Scientist: The target is the ribonuclease P protein component from Rickettsia rickettsii: MSITSLKNQKEFELINKLGKKLHERYFILVIATKLPKIFLESKYNTFLGIKVSRKLNKKAVVRNKIKRRIRHLIRIIVSDSSFKDIKFAMIIIPRKGFEEINFSHLNYELSKLILRNI

The starting design is a nanobody: AVQLQASGGGFVQPGGSLRLSCAASGFTSSRSAMGWFRQAPGKEREFVSAILLLSGRTYYADSVKGRFTISRDNSKNTVYLQMNSLRAEDTATYYCAADVAEYDTDSDRSYYWGQGTQVTVSS

Predicted starting complex, target first:
Amino acid sequence: MSITSLKNQKEFELINKLGKKLHERYFILVIATKLPKIFLESKYNTFLGIKVSRKLNKKAVVRNKIKRRIRHLIRIIVSDSSFKDIKFAMIIIPRKGFEEINFSHLNYELSKLILRNI
Amino acid sequence: AVQLQASGGGFVQPGGSLRLSCAASGFTSSRSAMGWFRQAPGKEREFVSAILLLSGRTYYADSVKGRFTISRDNSKNTVYLQMNSLRAEDTATYYCAADVAEYDTDSDRSYYWGQGTQVTVSS
Repeated sequence: MSITSLKNQKEFELINKLGKKLHERYFILVIATKLPKIFLESKYNTFLGIKVSRKLNKKAVVRNKIKRRIRHLIRIIVSDSSFKDIKFAMIIIPRKGFEEINFSHLNYELSKLILRNI
Repeated sequence: AVQLQASGGGFVQPGGSLRLSCAASGFTSSRSAMGWFRQAPGKEREFVSAILLLSGRTYYADSVKGRFTISRDNSKNTVYLQMNSLRAEDTATYYCAADVAEYDTDSDRSYYWGQGTQVTVSS
């Protein structure tokens, strides 16, 4: 839809530097609304980075499942009309227990924080 | 200080209904969120429903969608949980919670909690 991934380490570092860091029970959210020109010129409105530590879970299949869950959820959240024409970038860093939180609860927690900070 | 007073619990037969209320005081920000969690004996506290106070957007656990409705009375700083078609597995202590945007108390804690109200669904 109107969402794409952060492409490389330089983009992650840039958003991490510019973004507001929100530390939550199940995740860390870095969110930036004042974006450099490279993002402003993009046709996409939402730029998503996901960092899943090997310390969180050593099994790659579990880490990939966590990444798919986050991508799916963010796509649902930002498809809502309240996000139309709003450009922002975020990095989501799951914390211990993330894989155990149910989808509806995670939807609430992420939606709440994103909407407060854009 | 934020204070949350939950009420409306009770005993009900399967298929019955209850309405929980949570009266809040000590915050004024429309950017706050309120909701309900529940905890059955021997289980972890779980999410039930929430409402964003500014937009009115609602969220529900899959296990309660279509049966429970969260709402807010803007004039009374109160949220309600209408619980219909109750089942034995809905038996729990229900806790009201608030996530207050005006008072950032801890980055690892986002909720103020009220006292629980017991809901028991049994034949």

With each chain numbered sequentially, rather than by an antibody scheme, how does the binder sit?

Colleague: All structures here, and all effects on binding, are computational estimates rather than measurements. The binder lies mainly against a helix. Its A33, F47, A50, L52, Y59 and Y111 surround target Y108, while its F37 and F47 meet target H105. Binder D99 forms salt bridges with target K112 and R116, and binder R57 forms one with target D80.

Scientist: Is it true that L52F+D99Y would leave binding unaffected?

Colleague: No, predicted binding drops sharply. In the starting design, L52 in CDR2 rests on target Y108 and K112, and D99 in CDR3 pairs with two positive side chains. The mutant has no reliable pose, so crowding and the lost negative charge are only possible causes.

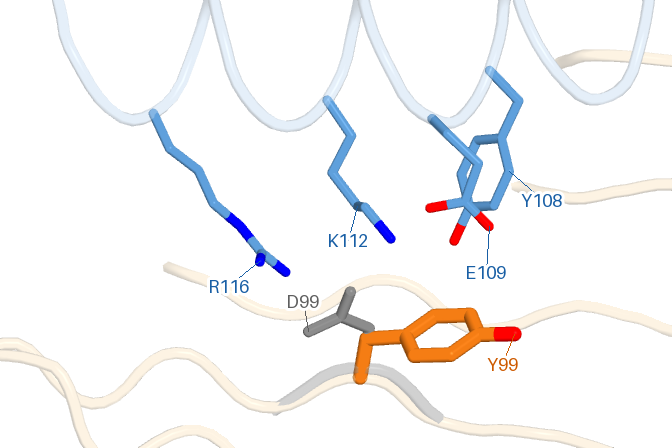
D99Y is overlaid on the earlier pose, with the old side chain gray, the new one orange and target Y108, E109, K112 and R116 blue. In every panel, a dashed line is a polar contact in that particular model; the description keeps to bonds found in a majority of the models.

Scientist: Is the effect of A101K+S107R on affinity positive, negative or null?

Colleague: Negative, as modelled. In CDR3, K101 touches target R116 as alanine does, while position 107 trades target H23 for L22. Extra positive charge near a target arginine may be unfavorable.

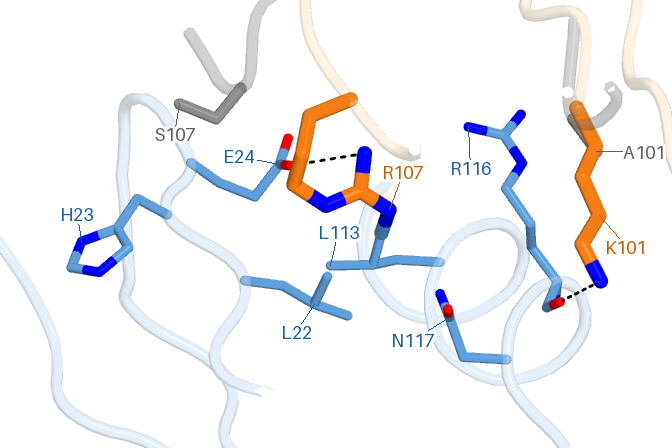
A101K+S107R is shown near target L22, H23 and R116.

Scientist: Classify binding with R31Y+L52I as increased, decreased or unchanged.

Colleague: Greatly decreased, by prediction. R31 in CDR1 hydrogen-bonds to target R116 through its backbone, which tyrosine could also do in principle. Isoleucine branches earlier than leucine and might fit poorly against target Y108 and K112, but no dependable pose emerges to check this.

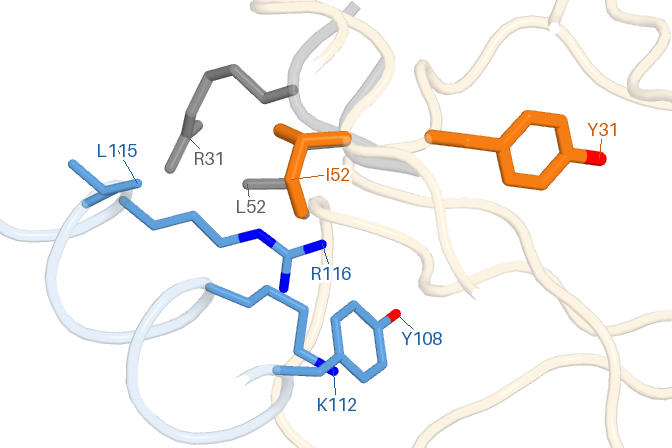
R31Y+L52I is overlaid on the earlier pose beside target Y108, K112 and R116.

Scientist: How does R31Y+A33G compare with the best design so far?

Colleague: It is expected to underperform by a wide margin. Alongside the tyrosine at 31, glycine removes the CDR1 methyl group lying against target Y108 and K112. That could leave a gap or loosen the loop, though the mutant's placement is uncertain.

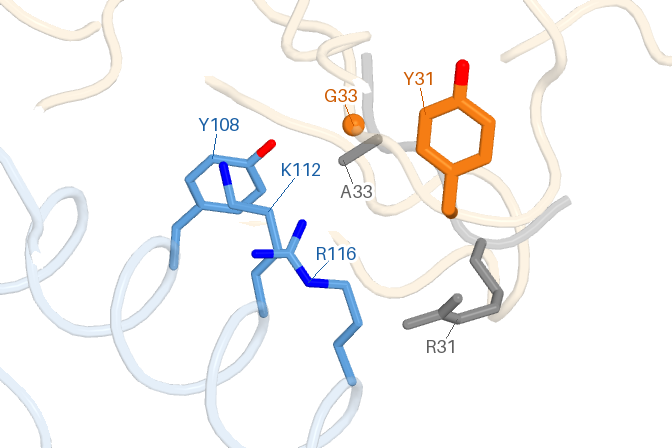
R31Y+A33G appears with target Y108, K112 and R116.

Scientist: What is the impact of D108L+Y111G on binding strength?

Colleague: Computed strength falls steeply. In CDR3, D108 only grazes target H23 and R25, but Y111 lies against target Y108 and hydrogen-bonds to target E109. Losing that ring is a plausible cause, although the changes are not separated and the new contacts are unresolved.

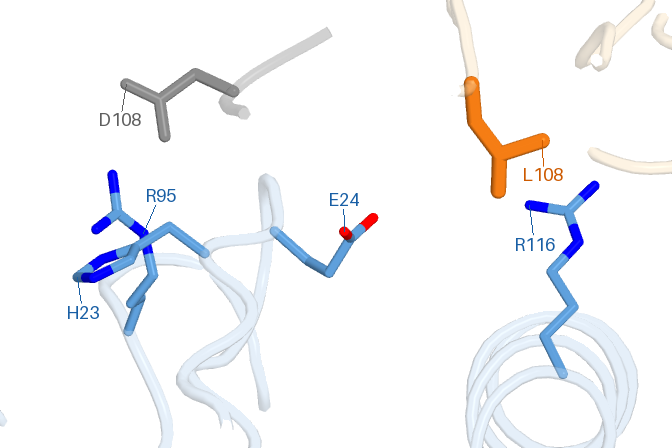
D108L is overlaid on the earlier pose near target H23, E24 and R95.

Scientist: Would R57W+D108I leave binding unaffected?

Colleague: No, binding is predicted to drop. Tryptophan cannot reproduce the salt bridge from R57 in CDR2 to target D80, and isoleucine puts a hydrophobic group at a polar edge. Either might hurt, but the mutant cannot be placed with confidence.

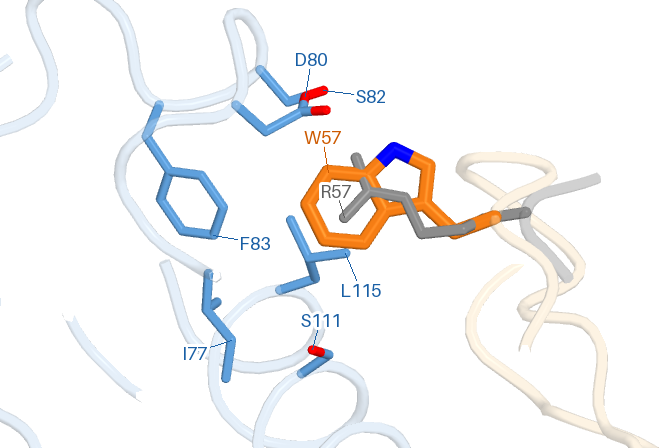
R57W appears with target I77, D80, S82 and F83.

Scientist: Is the effect of L52F+Y111H positive, negative or null?

Colleague: Strongly negative in the prediction. Both original residues touch target Y108. Enlarging one and shrinking the other may spoil the fit around that ring, though there is no trustworthy pose to show it.

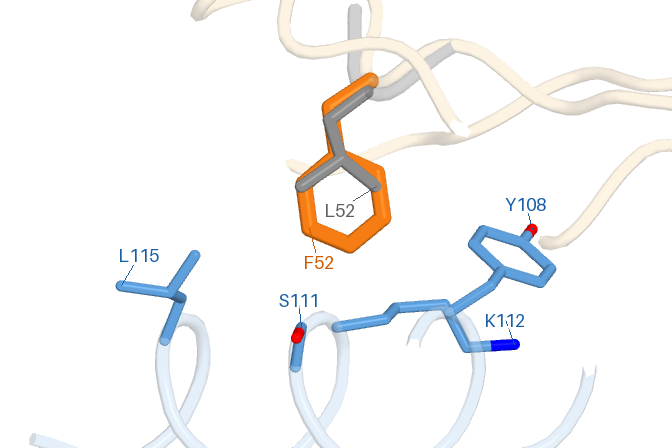
L52F is overlaid on the earlier pose beside target Y108, K112 and L115.

Scientist: How would you classify the effect of D108S+S110I?

Colleague: Modelled binding is greatly decreased. Binder D108 just brushes target H23 and R25, as its CDR3 neighbor S110 does target E24. The mutant has no settled pose, and such faint contacts do not explain the loss.

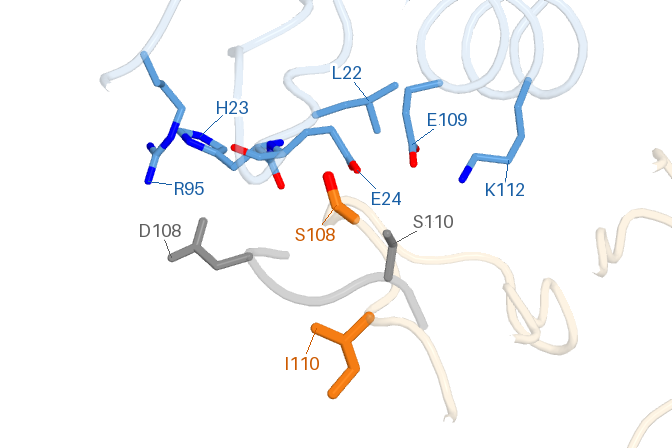
D108S+S110I is overlaid on the earlier pose near target H23, E24 and R95.

Scientist: Evaluate R31D+S107Q against the best design so far.

Colleague: It probably underperforms badly. Aspartate might seem suited to nearby target R116, but the original bond there uses the binder's backbone. Glutamine meanwhile lengthens the side chain against target H23. Without a reliable pose, the cause stays open.

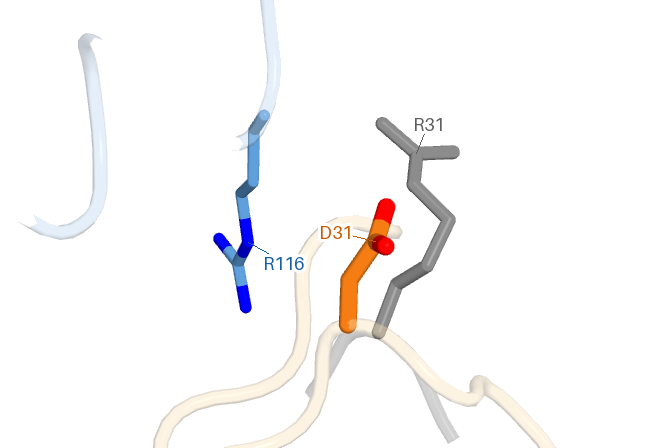
R31D appears beside target R116.

Scientist: What does L52W+S110Q do to binding strength?

Colleague: Predicted strength decreases sharply. S110 hardly reaches the target, whereas L52 sits against target Y108 and K112, where tryptophan may not fit. The new contacts are uncertain. Since the isoleucine mutant also loses, shape may matter at 52 as well as size.

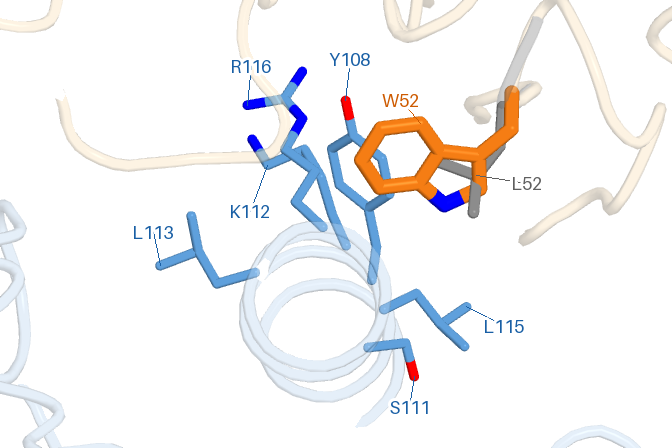
L52W is overlaid on the earlier pose beside target Y108, K112 and L115.

Scientist: Is it true that D99S+S110D would make no difference?

Colleague: No, computed binding drops. S99 still touches target K112 but loses both salt bridges. D110 picks up a bridge to target K112, at the price of approaching the like-charged target E24. The binder shifts, gaining CDR2 contacts while F37 leaves target H105 and F47 leaves target S104. Relocating the charge apparently fails to replace it.

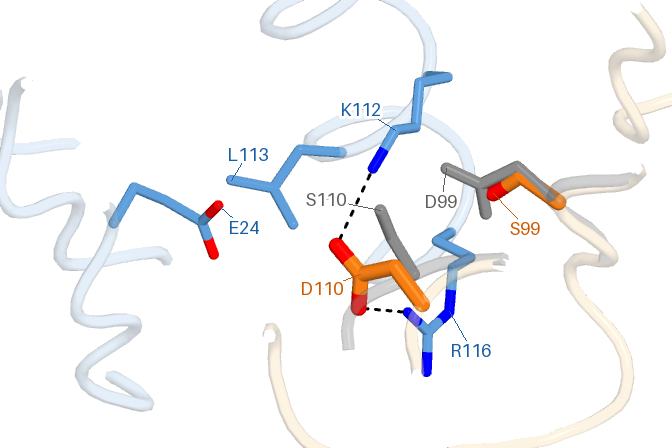
D99S+S110D is shown with target E24, K112 and R116.

Scientist: Is the effect of A101G+R109S positive, negative or null?

Colleague: Positive, as predicted, and this becomes the best design so far, carrying both CDR3 changes forward. G101 touches target R116 less than alanine does, and position 109 has no consistent contact before or after. Contacts do not explain the gain, though a freer loop or less positive charge might.

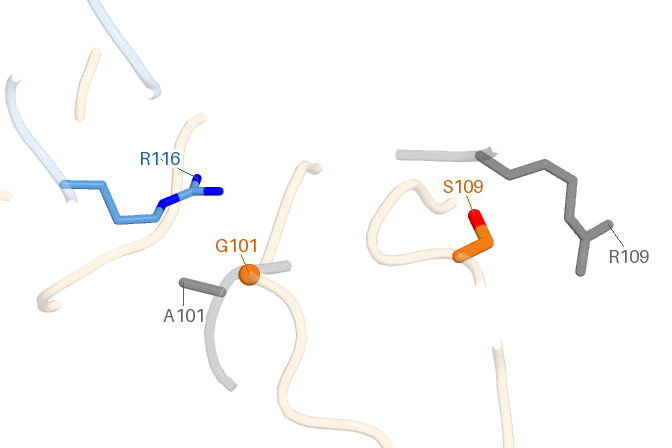
A101G+R109S is shown with target R116.

Scientist: Classify the effect of adding S107G+S110I to that design.

Colleague: Predicted binding is increased, and both changes are kept. Neither serine has a steady contact by this stage; afterward G107 skims target H23 and I110 remains uninvolved. Elsewhere, binder Y103 gains a hydrogen bond to target E24, and binder D108 a salt bridge to target R95. Against that, binder D62 loses its bond to target S104, and binder D99 nears the like-charged target E24. Glycine may let CDR3 resettle. S110I also appears in an earlier losing pair, so its company seems to matter.

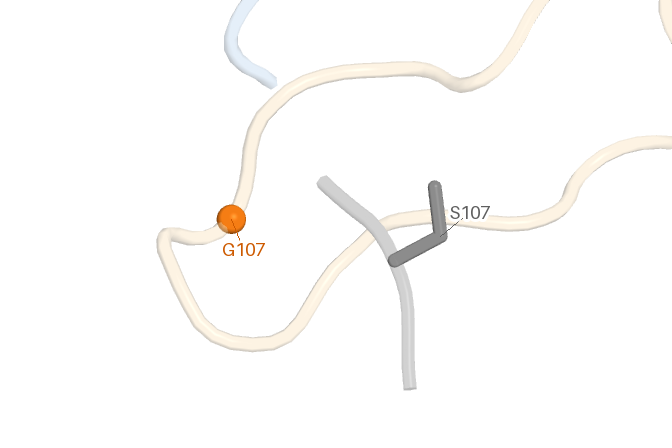
S107G is shown with no target residue close enough to draw.

Scientist: How does G107N+Y111F compare with the best design so far?

Colleague: It probably underperforms. N107 gains a hydrogen bond between its backbone and that of target H23. However, phenylalanine lacks tyrosine's hydroxyl, and position 111 loses its hydrogen bonds to target E109 and K112. That loss may outweigh the gain.

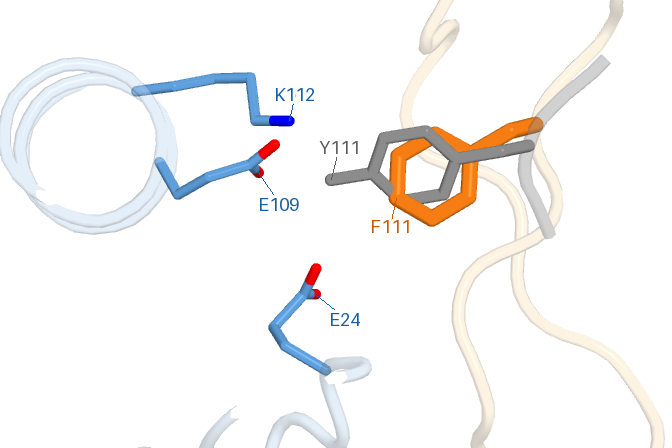
Y111F appears with target E24, E109 and K112.

Scientist: Identify the impact of S32Q+Y59M.

Colleague: Modelled binding strength decreases greatly. Q32 in CDR1 makes fuller contact with target R116, while M59 in CDR2 keeps target Y108 and S111 but loses N107. The binder shifts, and despite some new contacts, R31 leaves target R116 and A33 leaves target K112. The flat tyrosine ring may brace the helix better than flexible methionine, or glutamine may displace CDR1.

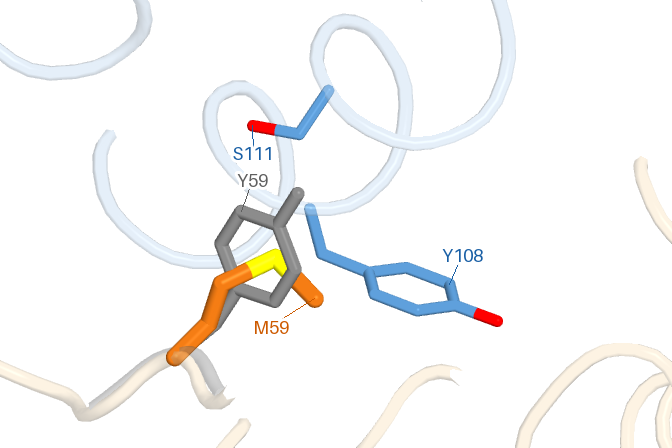
Y59M is shown with target Y108 and S111.

Scientist: Would A50W+G107Y leave binding unaffected?

Colleague: No, expected binding falls sharply. A50 in CDR2 sits directly against target Y108, and G107 lies near target H23. Large rings could crowd the first site or restrict the loop at the second, but no convincing pose emerges.

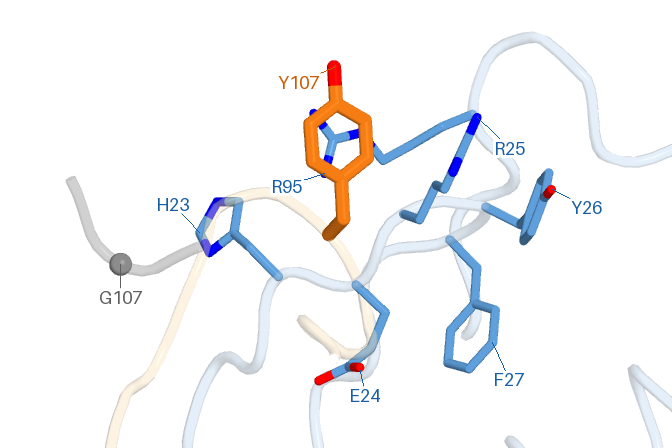
G107Y is overlaid on the earlier pose near target H23, E24, R25 and R95.

Scientist: Which design is best overall?

Colleague: The one carrying A101G+S107G+R109S+S110I. It is predicted to be far better than the start, with moderate confidence in its interface. Its sequence is: AVQLQASGGGFVQPGGSLRLSCAASGFTSSRSAMGWFRQAPGKEREFVSAILLLSGRTYYADSVKGRFTISRDNSKNTVYLQMNSLRAEDTATYYCAADVGEYDTDGDSIYYWGQGTQVTVSS

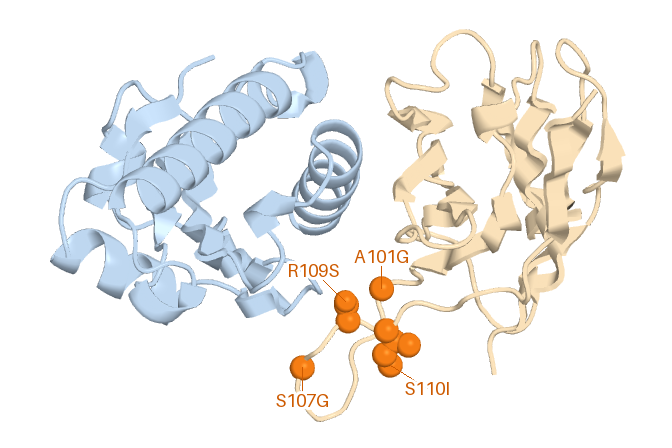
The whole final complex shows the target in pale blue, the binder in pale orange and the changed side chains as orange spheres.

Scientist: What does this target want from a binder?

Colleague: The predictions favor a close fit around target H105, Y108 and K112, supplied by the binder's small A33 and A50, leucine at 52, and aromatic F37, F47 and Y59. They favor an acid at binder 99 for target K112 and R116, a positive side chain at binder 57 for target D80, and tyrosine at binder 111 for target E109 and K112.

In CDR3 they favor small residues at 101, 107 and 109. In the final model, binder S109 hydrogen-bonds to target H23 and E24, binder Y103 also bonds to target E24, and binder D108 pairs with target R95.

They disfavor extra bulk against the helix, removing those charged or hydrogen-bonding partners, and adding positive side chains to CDR3. Every mutant pairs two changes, so each single-position preference remains an inference.